Designing a minibinder for a bacterial PhnB-like protein

The target, a bacterial PhnB-like domain-containing protein: MTIEFEVEGQKFTALNGGPQFKFTESISFVVNCGTQEEVDYFWDKLTADGGQESQCGWLKDKFGLSWQIVPTVLIDMLHDKDSRKSEHVMQAMLQMQKIDIKKLKAAYAGK

The starting binder, 64 residues long: GPQIDAVVIDEDGDVLTAPLKIEPRPDGSIRITAELEKDDTLYPFTIEIVDGEVTVTVEEIPLH

This is the structural model for those sequences.
Amino acid sequence: MTIEFEVEGQKFTALNGGPQFKFTESISFVVNCGTQEEVDYFWDKLTADGGQESQCGWLKDKFGLSWQIVPTVLIDMLHDKDSRKSEHVMQAMLQMQKIDIKKLKAAYAGK
Amino acid sequence: GPQIDAVVIDEDGDVLTAPLKIEPRPDGSIRITAELEKDDTLYPFTIEIVDGEVTVTVEEIPLH
Repeated sequence: MTIEFEVEGQKFTALNGGPQFKFTESISFVVNCGTQEEVDYFWDKLTADGGQESQCGWLKDKFGLSWQIVPTVLIDMLHDKDSRKSEHVMQAMLQMQKIDIKKLKAAYAGK
Repeated sequence: GPQIDAVVIDEDGDVLTAPLKIEPRPDGSIRITAELEKDDTLYPFTIEIVDGEVTVTVEEIPLH
């Protein structure tokens, strides 16, 4: 069973099979980057030609599709068992648009 | 390069993820595919971008 609909950064719903399976949010894509150079590359490429920067590594491309450009080290830092370190990293990330690994590492170290 | 994941939140609030495949096509369109899985059912989806218009198609394939 197939459902087609337009996406332009708008919420959409796909009713397909049972139980009722709905896409109640926009479909988004997560790019898992190993380096700052990869973060910068995808950030620049995906925001080009009418894309829009957003917070915490989020962006919308020129087609209205949502992306998050995420360094893998961020995931590890947020899952640190020392809640002070993970909270410092969270607070630093909340201040960013494009994620800066050096700033995350500084926050993680308590600087 | 880096792994790209599709992330979808279903009506129950569950987060579904799958690896994304991006295929530019000879006619200039772009085809994006992934396969989401929930409760022993596979949901292949396709996003096609043709002349700036985006179309989403979802299928349902039971795994049993």

The site centers on a target strand running from S26 to C33, with neighboring strands, loops and a helix around it. Every structure and outcome here is computed, and nothing is measured. Each variant is built on and compared with the template, the best design so far. Residues belong to the binder unless marked as the target's.

Q: A6 sits in the first strand of the starting binder, which has no reliable docked position. Is predicted binding gained or reduced with A6M?

A: Gained, and this variant becomes the template. M6 packs against target F29, probably because methionine reaches an aromatic surface that alanine cannot.

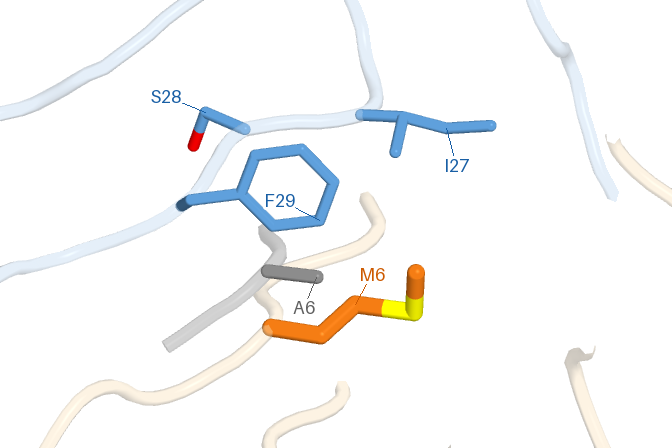
A6M near target I27, S28 and F29, with the old side chain gray, the new one orange and target residues blue. Dashes in these pictures mark polar contacts in a single prediction; the text counts only contacts that most of the models share.

Q: I9 forms a backbone hydrogen bond with target S26, while L42 makes no lasting contact. What does I9V+L42V do to predicted affinity?

A: Nothing meaningful, so the template stays. V9 keeps the bond, which needs no particular side chain, and V42 remains uninvolved.

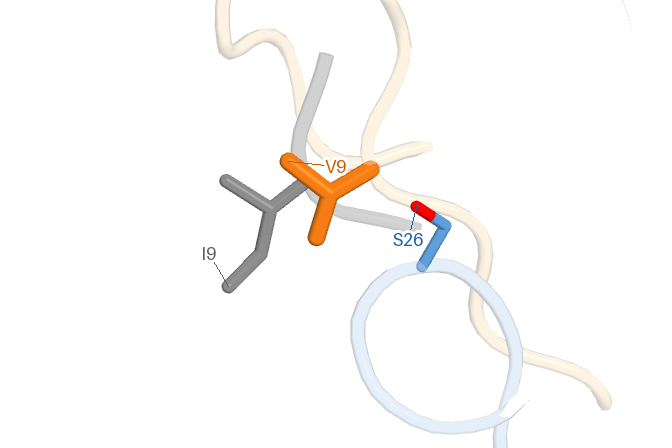
I9V beside target S26.

Q: Loop residue L20 rests on target F29, and E60 grazes target G17 and G18. If built, would L20K+E60K be expected to outbind the template?

A: Probably not; it falls far short and no longer docks convincingly. A charge beside the phenylalanine may be costly, but the charge reversal at 60 could also contribute.

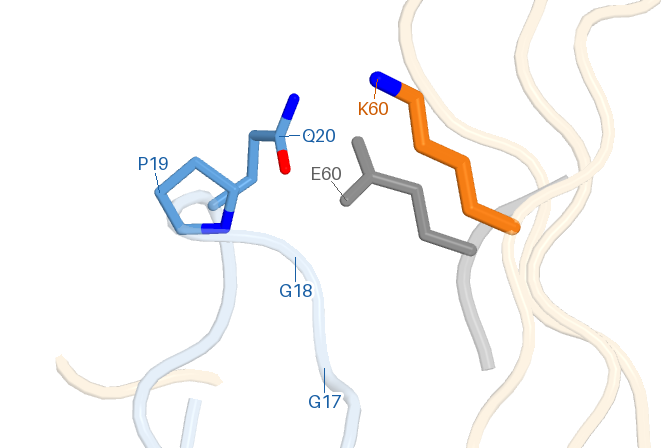
E60K near target G17 to Q20, with the variant laid onto the earlier design's pose.

Q: P2, near the binder's tip, packs against target V31 and F42, and L16 meets target F21. Is modelled binding gained or reduced with P2V+L16V?

A: Sharply reduced, with no dependable pose left. Both swaps reshape hydrophobic contacts, so either could be responsible.

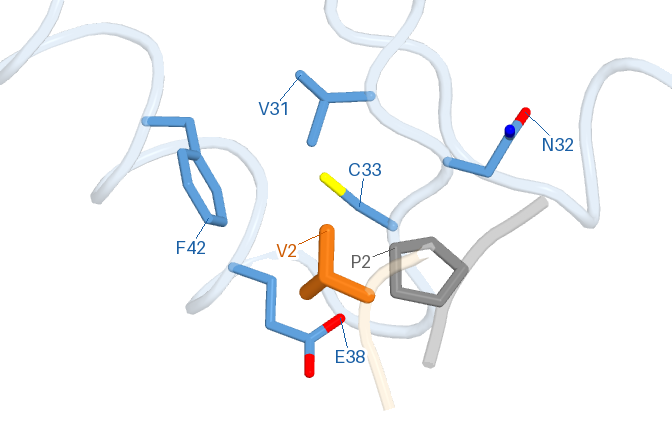
P2V near target V31, E38 and F42.

Q: T17, in the second strand, has no stable contact. What does T17R do to computed affinity?

A: It holds steady, and the template stays. The binder shifts and R17 brushes target V30 and N32, apparently too lightly to matter.

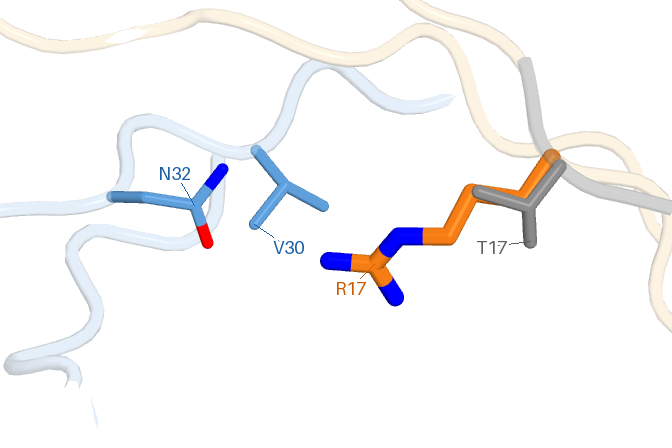
T17R near target V30 and N32.

Q: L20 lies against target F29, while P44, in the fifth strand, has no lasting contact. Would L20A+P44V be expected to outbind the template?

A: Most likely, and by a wide margin, so it becomes the template. The binder repositions: A20 still meets target F29, I32 joins it, and I22 reaches target W67, while V7 leaves target V30. Alanine may allow closer seating, or valine, itself making no steady contact, may suit the strand better than proline.

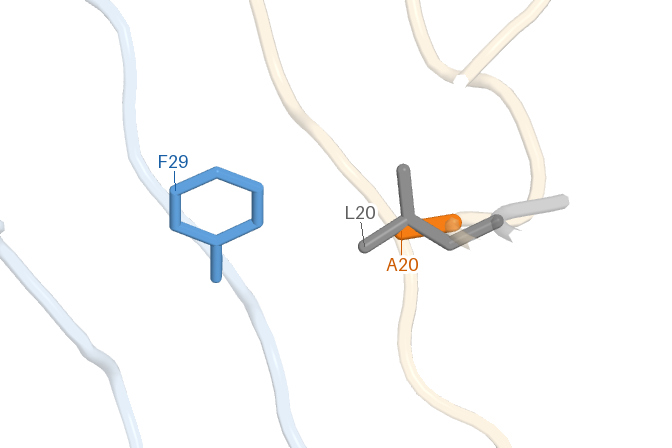
L20A beside target F29.

Q: In the fifth strand, F45 grazes target F21 and I47 packs on target F29. Is predicted binding gained or reduced with F45V+I47W?

A: Greatly reduced. V45 loses contact and W47 lies against target L65 instead. I4 picks up target F29, but packing is lost between M6 and target I27, A20 and target F29, and I22 and target W67. Tryptophan may crowd this cluster, though its effect is not isolated.

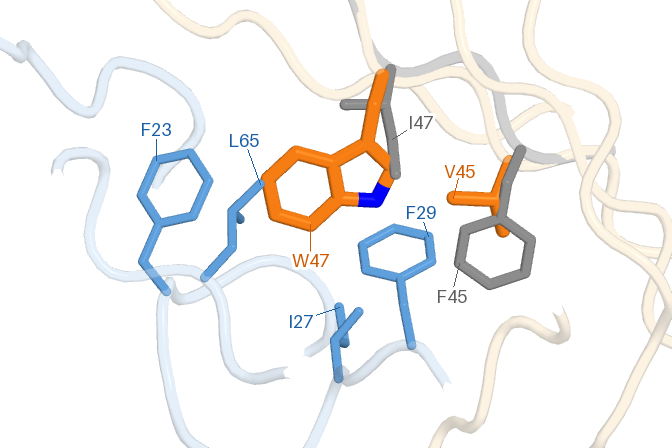
F45V+I47W near target F23, I27, F29 and L65, with the old binder laid onto the new pose.

Q: M6 now spans target I27 and F29, and T57, in the sixth strand, rests on target L15. What does M6L+T57R do to modelled affinity?

A: Lowers it steeply. L6 keeps only target F29, R57 merely skims target T13, and A20 loses its packing. New contacts from D10 to target F21 and I49 to target L65 do not compensate. Branched leucine may fit less well than flexible methionine.

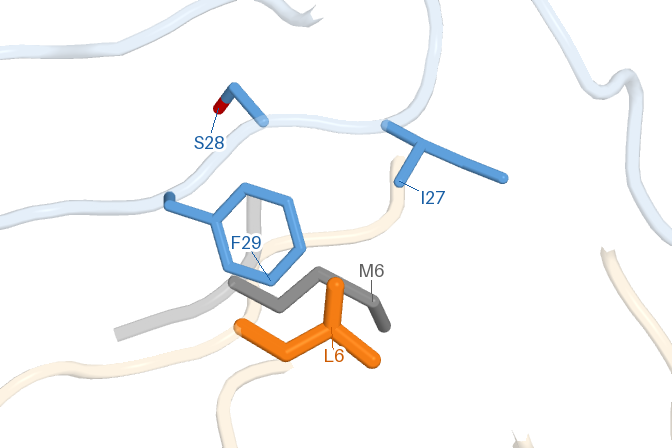
M6L near target I27, S28 and F29.

Q: I9 bonds to the backbone of target S26, and T57 touches target L15. Would I9V+T57R be expected to outbind the template?

A: Probably not; they come out even, and the template stays. V9 preserves the bond and R57 again skims target T13. Since T57R is tolerated here, M6L is the likelier cause of the previous drop.

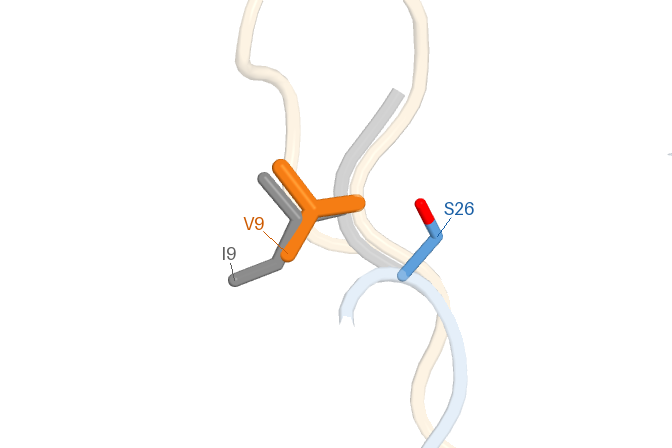
I9V beside target S26, with the old binder laid onto the new pose.

Q: E59, in the sixth strand, lightly touches target N16. Is computed binding gained or reduced with E59R?

A: Neither, so the swap is not kept. R59 hydrogen-bonds to target Q10 and packs on target F12, but the cost of immobilizing a long side chain may cancel the benefit.

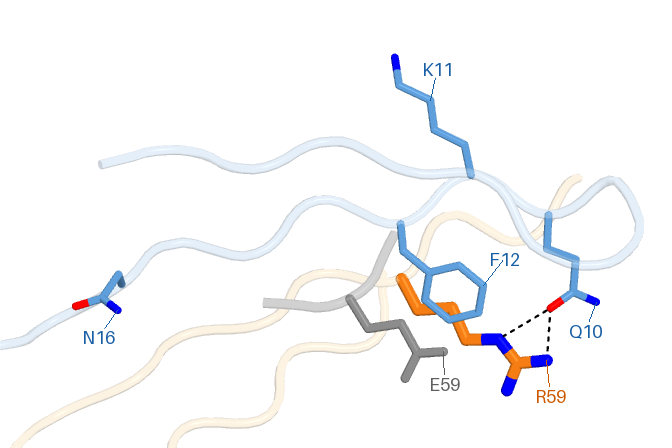
E59R near target Q10, F12 and N16.

Q: P2 sits against both target V31 and F42. What does P2L do to predicted affinity?

A: Lowers it greatly. L2 retains target F42 but loses target V31. Proline's compact, rigid ring seems to suit this spot, which may also explain the earlier result with P2V+L16V.

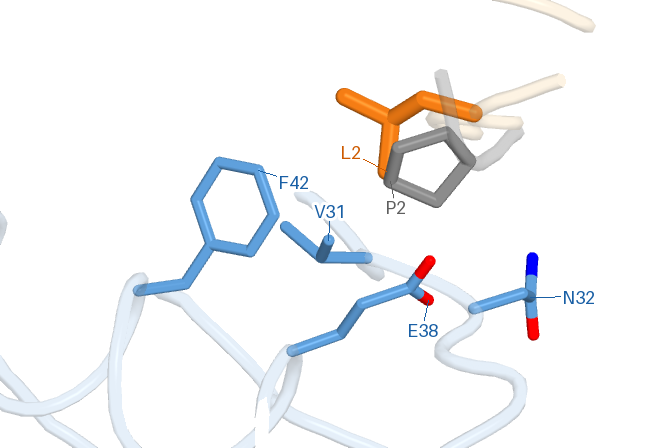
P2L near target V31, E38 and F42.

Q: E60 now grazes target N16 and G18. Would E60Q be expected to outbind the template?

A: Probably not; they are level, and the template stays. Q60 brushes target L15 to G18 and F21, while I22 loses target W67. Neither that contact nor the negative charge appears essential.

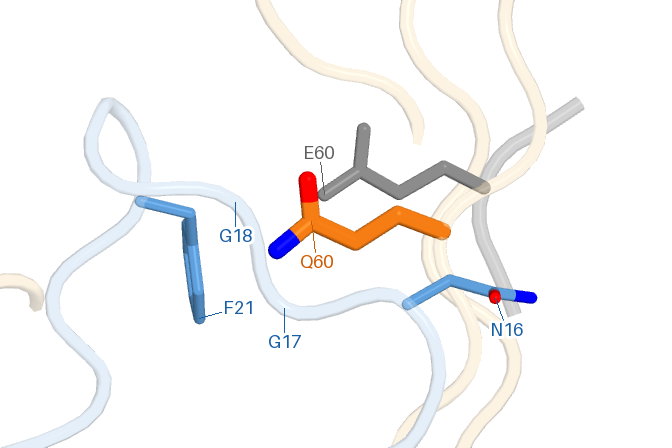
E60Q near target N16, G17, G18 and F21.

Q: I49, in the fifth strand, packs against target F63. Is modelled binding gained or reduced with I49V?

A: Neither, and the swap is left behind. A20 slips off target F29, but V49 still reaches target F63, so the smaller hydrophobe seems sufficient.

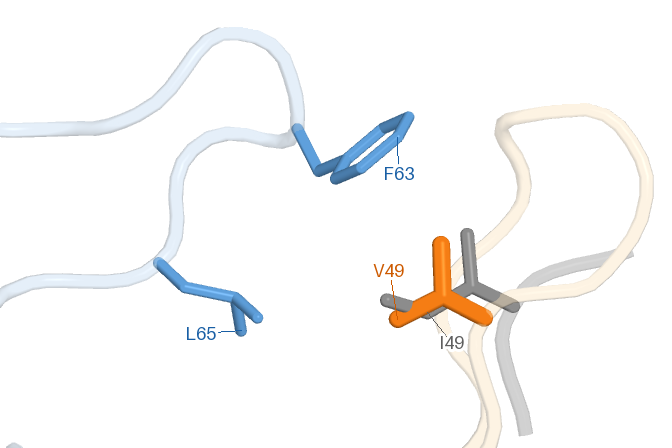
I49V near target F63 and L65.

Q: V54, in the sixth strand, lightly touches target Q10, K11, F63 and L65. What does V54W do to computed affinity?

A: Lowers it. W54 packs on target L65 and V56 gains target I27, so the contacts alone do not explain the decline. The bulky ring may strain the fit.

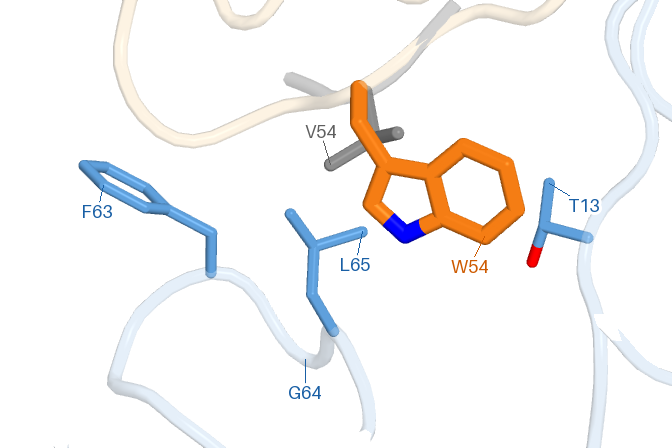
V54W near target T13, F63 and L65, with the old binder laid onto the new pose.

Q: E35, in the fourth strand, has no lasting contact, and F45 grazes target F21. Would E35D+F45H be expected to outbind the template?

A: Most likely, yes, and it becomes the template. H45 hydrogen-bonds to target E25, V8 packs against that same residue, and T57 meets target A14, though I22 loses target W67. D35 stays out of contact. Histidine pairing with the carboxylate is a plausible cause, but neither swap is tested alone.

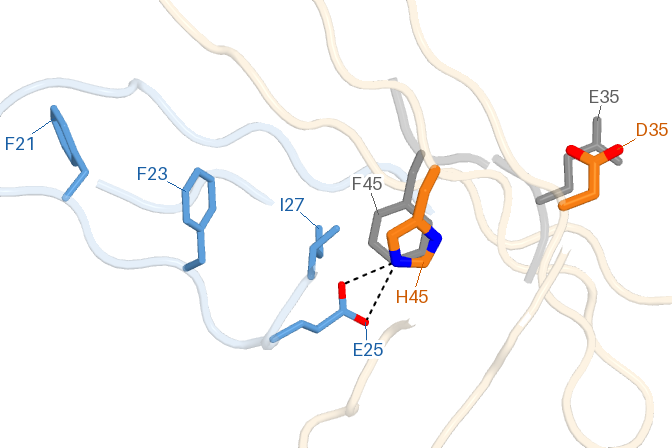
E35D+F45H, with target F21, F23, E25 and I27 drawn.

Q: Loop residue G52 brushes target F63, and V58 brushes target T13 and E25. Is predicted binding gained or reduced with G52A+V58T?

A: Reduced. A52 packs on target F63, but the binder shifts and T58 loses contact. The bond from H45 to target E25 and the packing of T57 on target A14 both disappear, which may account for the drop. Either swap could drive the shift.

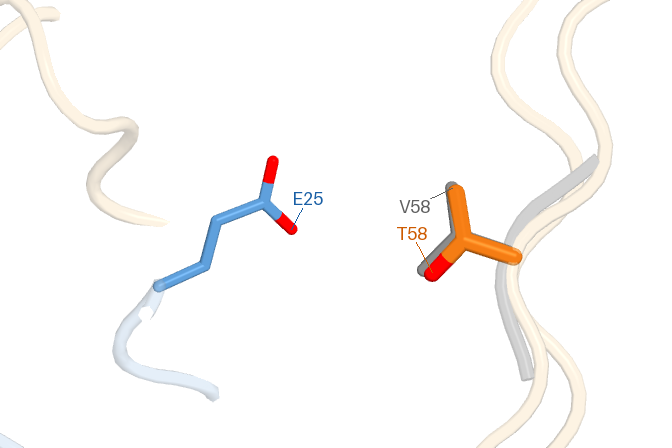
V58T near target E25, with the old binder laid onto the new pose.

The best design overall carries A6M+L20A+E35D+P44V+F45H. It is predicted to bind far better than the start, with a confidently modelled interface.

Its sequence: GPQIDMVVIDEDGDVLTAPAKIEPRPDGSIRITADLEKDDTLYVHTIEIVDGEVTVTVEEIPLH

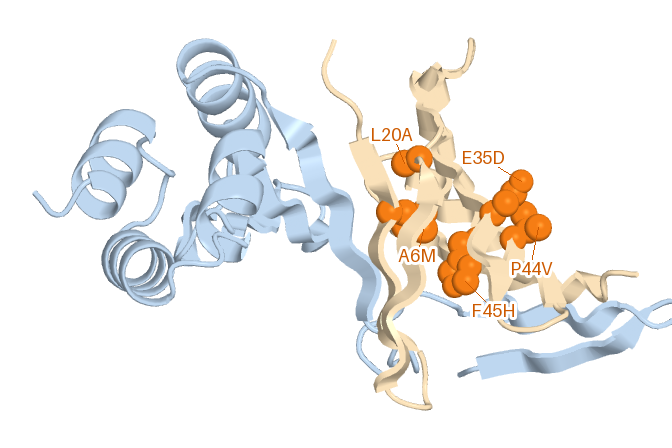
The final complex, with the target pale blue, the binder pale orange and side chains that differ from the start as orange spheres.

The predictions favor a binder that pairs along the target's strand, with backbone hydrogen bonds from Q3, D5, V7 and I9 to target N32, V30, S28 and S26, respectively. Around this pairing they favor modestly sized hydrophobic side chains. M6 spans target I27 and F29, while A20, I32 and I47 also gather on target F29. P2 meets target V31 and F42, I4 meets target V31 and W67, and isoleucine or valine at 49 covers target F63. Polar groups fit at the margins, where D5 bonds to target N32 and H45 to target E25.

The predictions disfavor leucine at 2, tryptophan at 54 and probably leucine at 6. Paired swaps also cast doubt on lysine at 20, tryptophan at 47 and changes that pull H45 away from target E25. Arginine at 17, 57 or 59 brings no predicted gain, so preserving the central fit appears to matter more than adding peripheral contacts.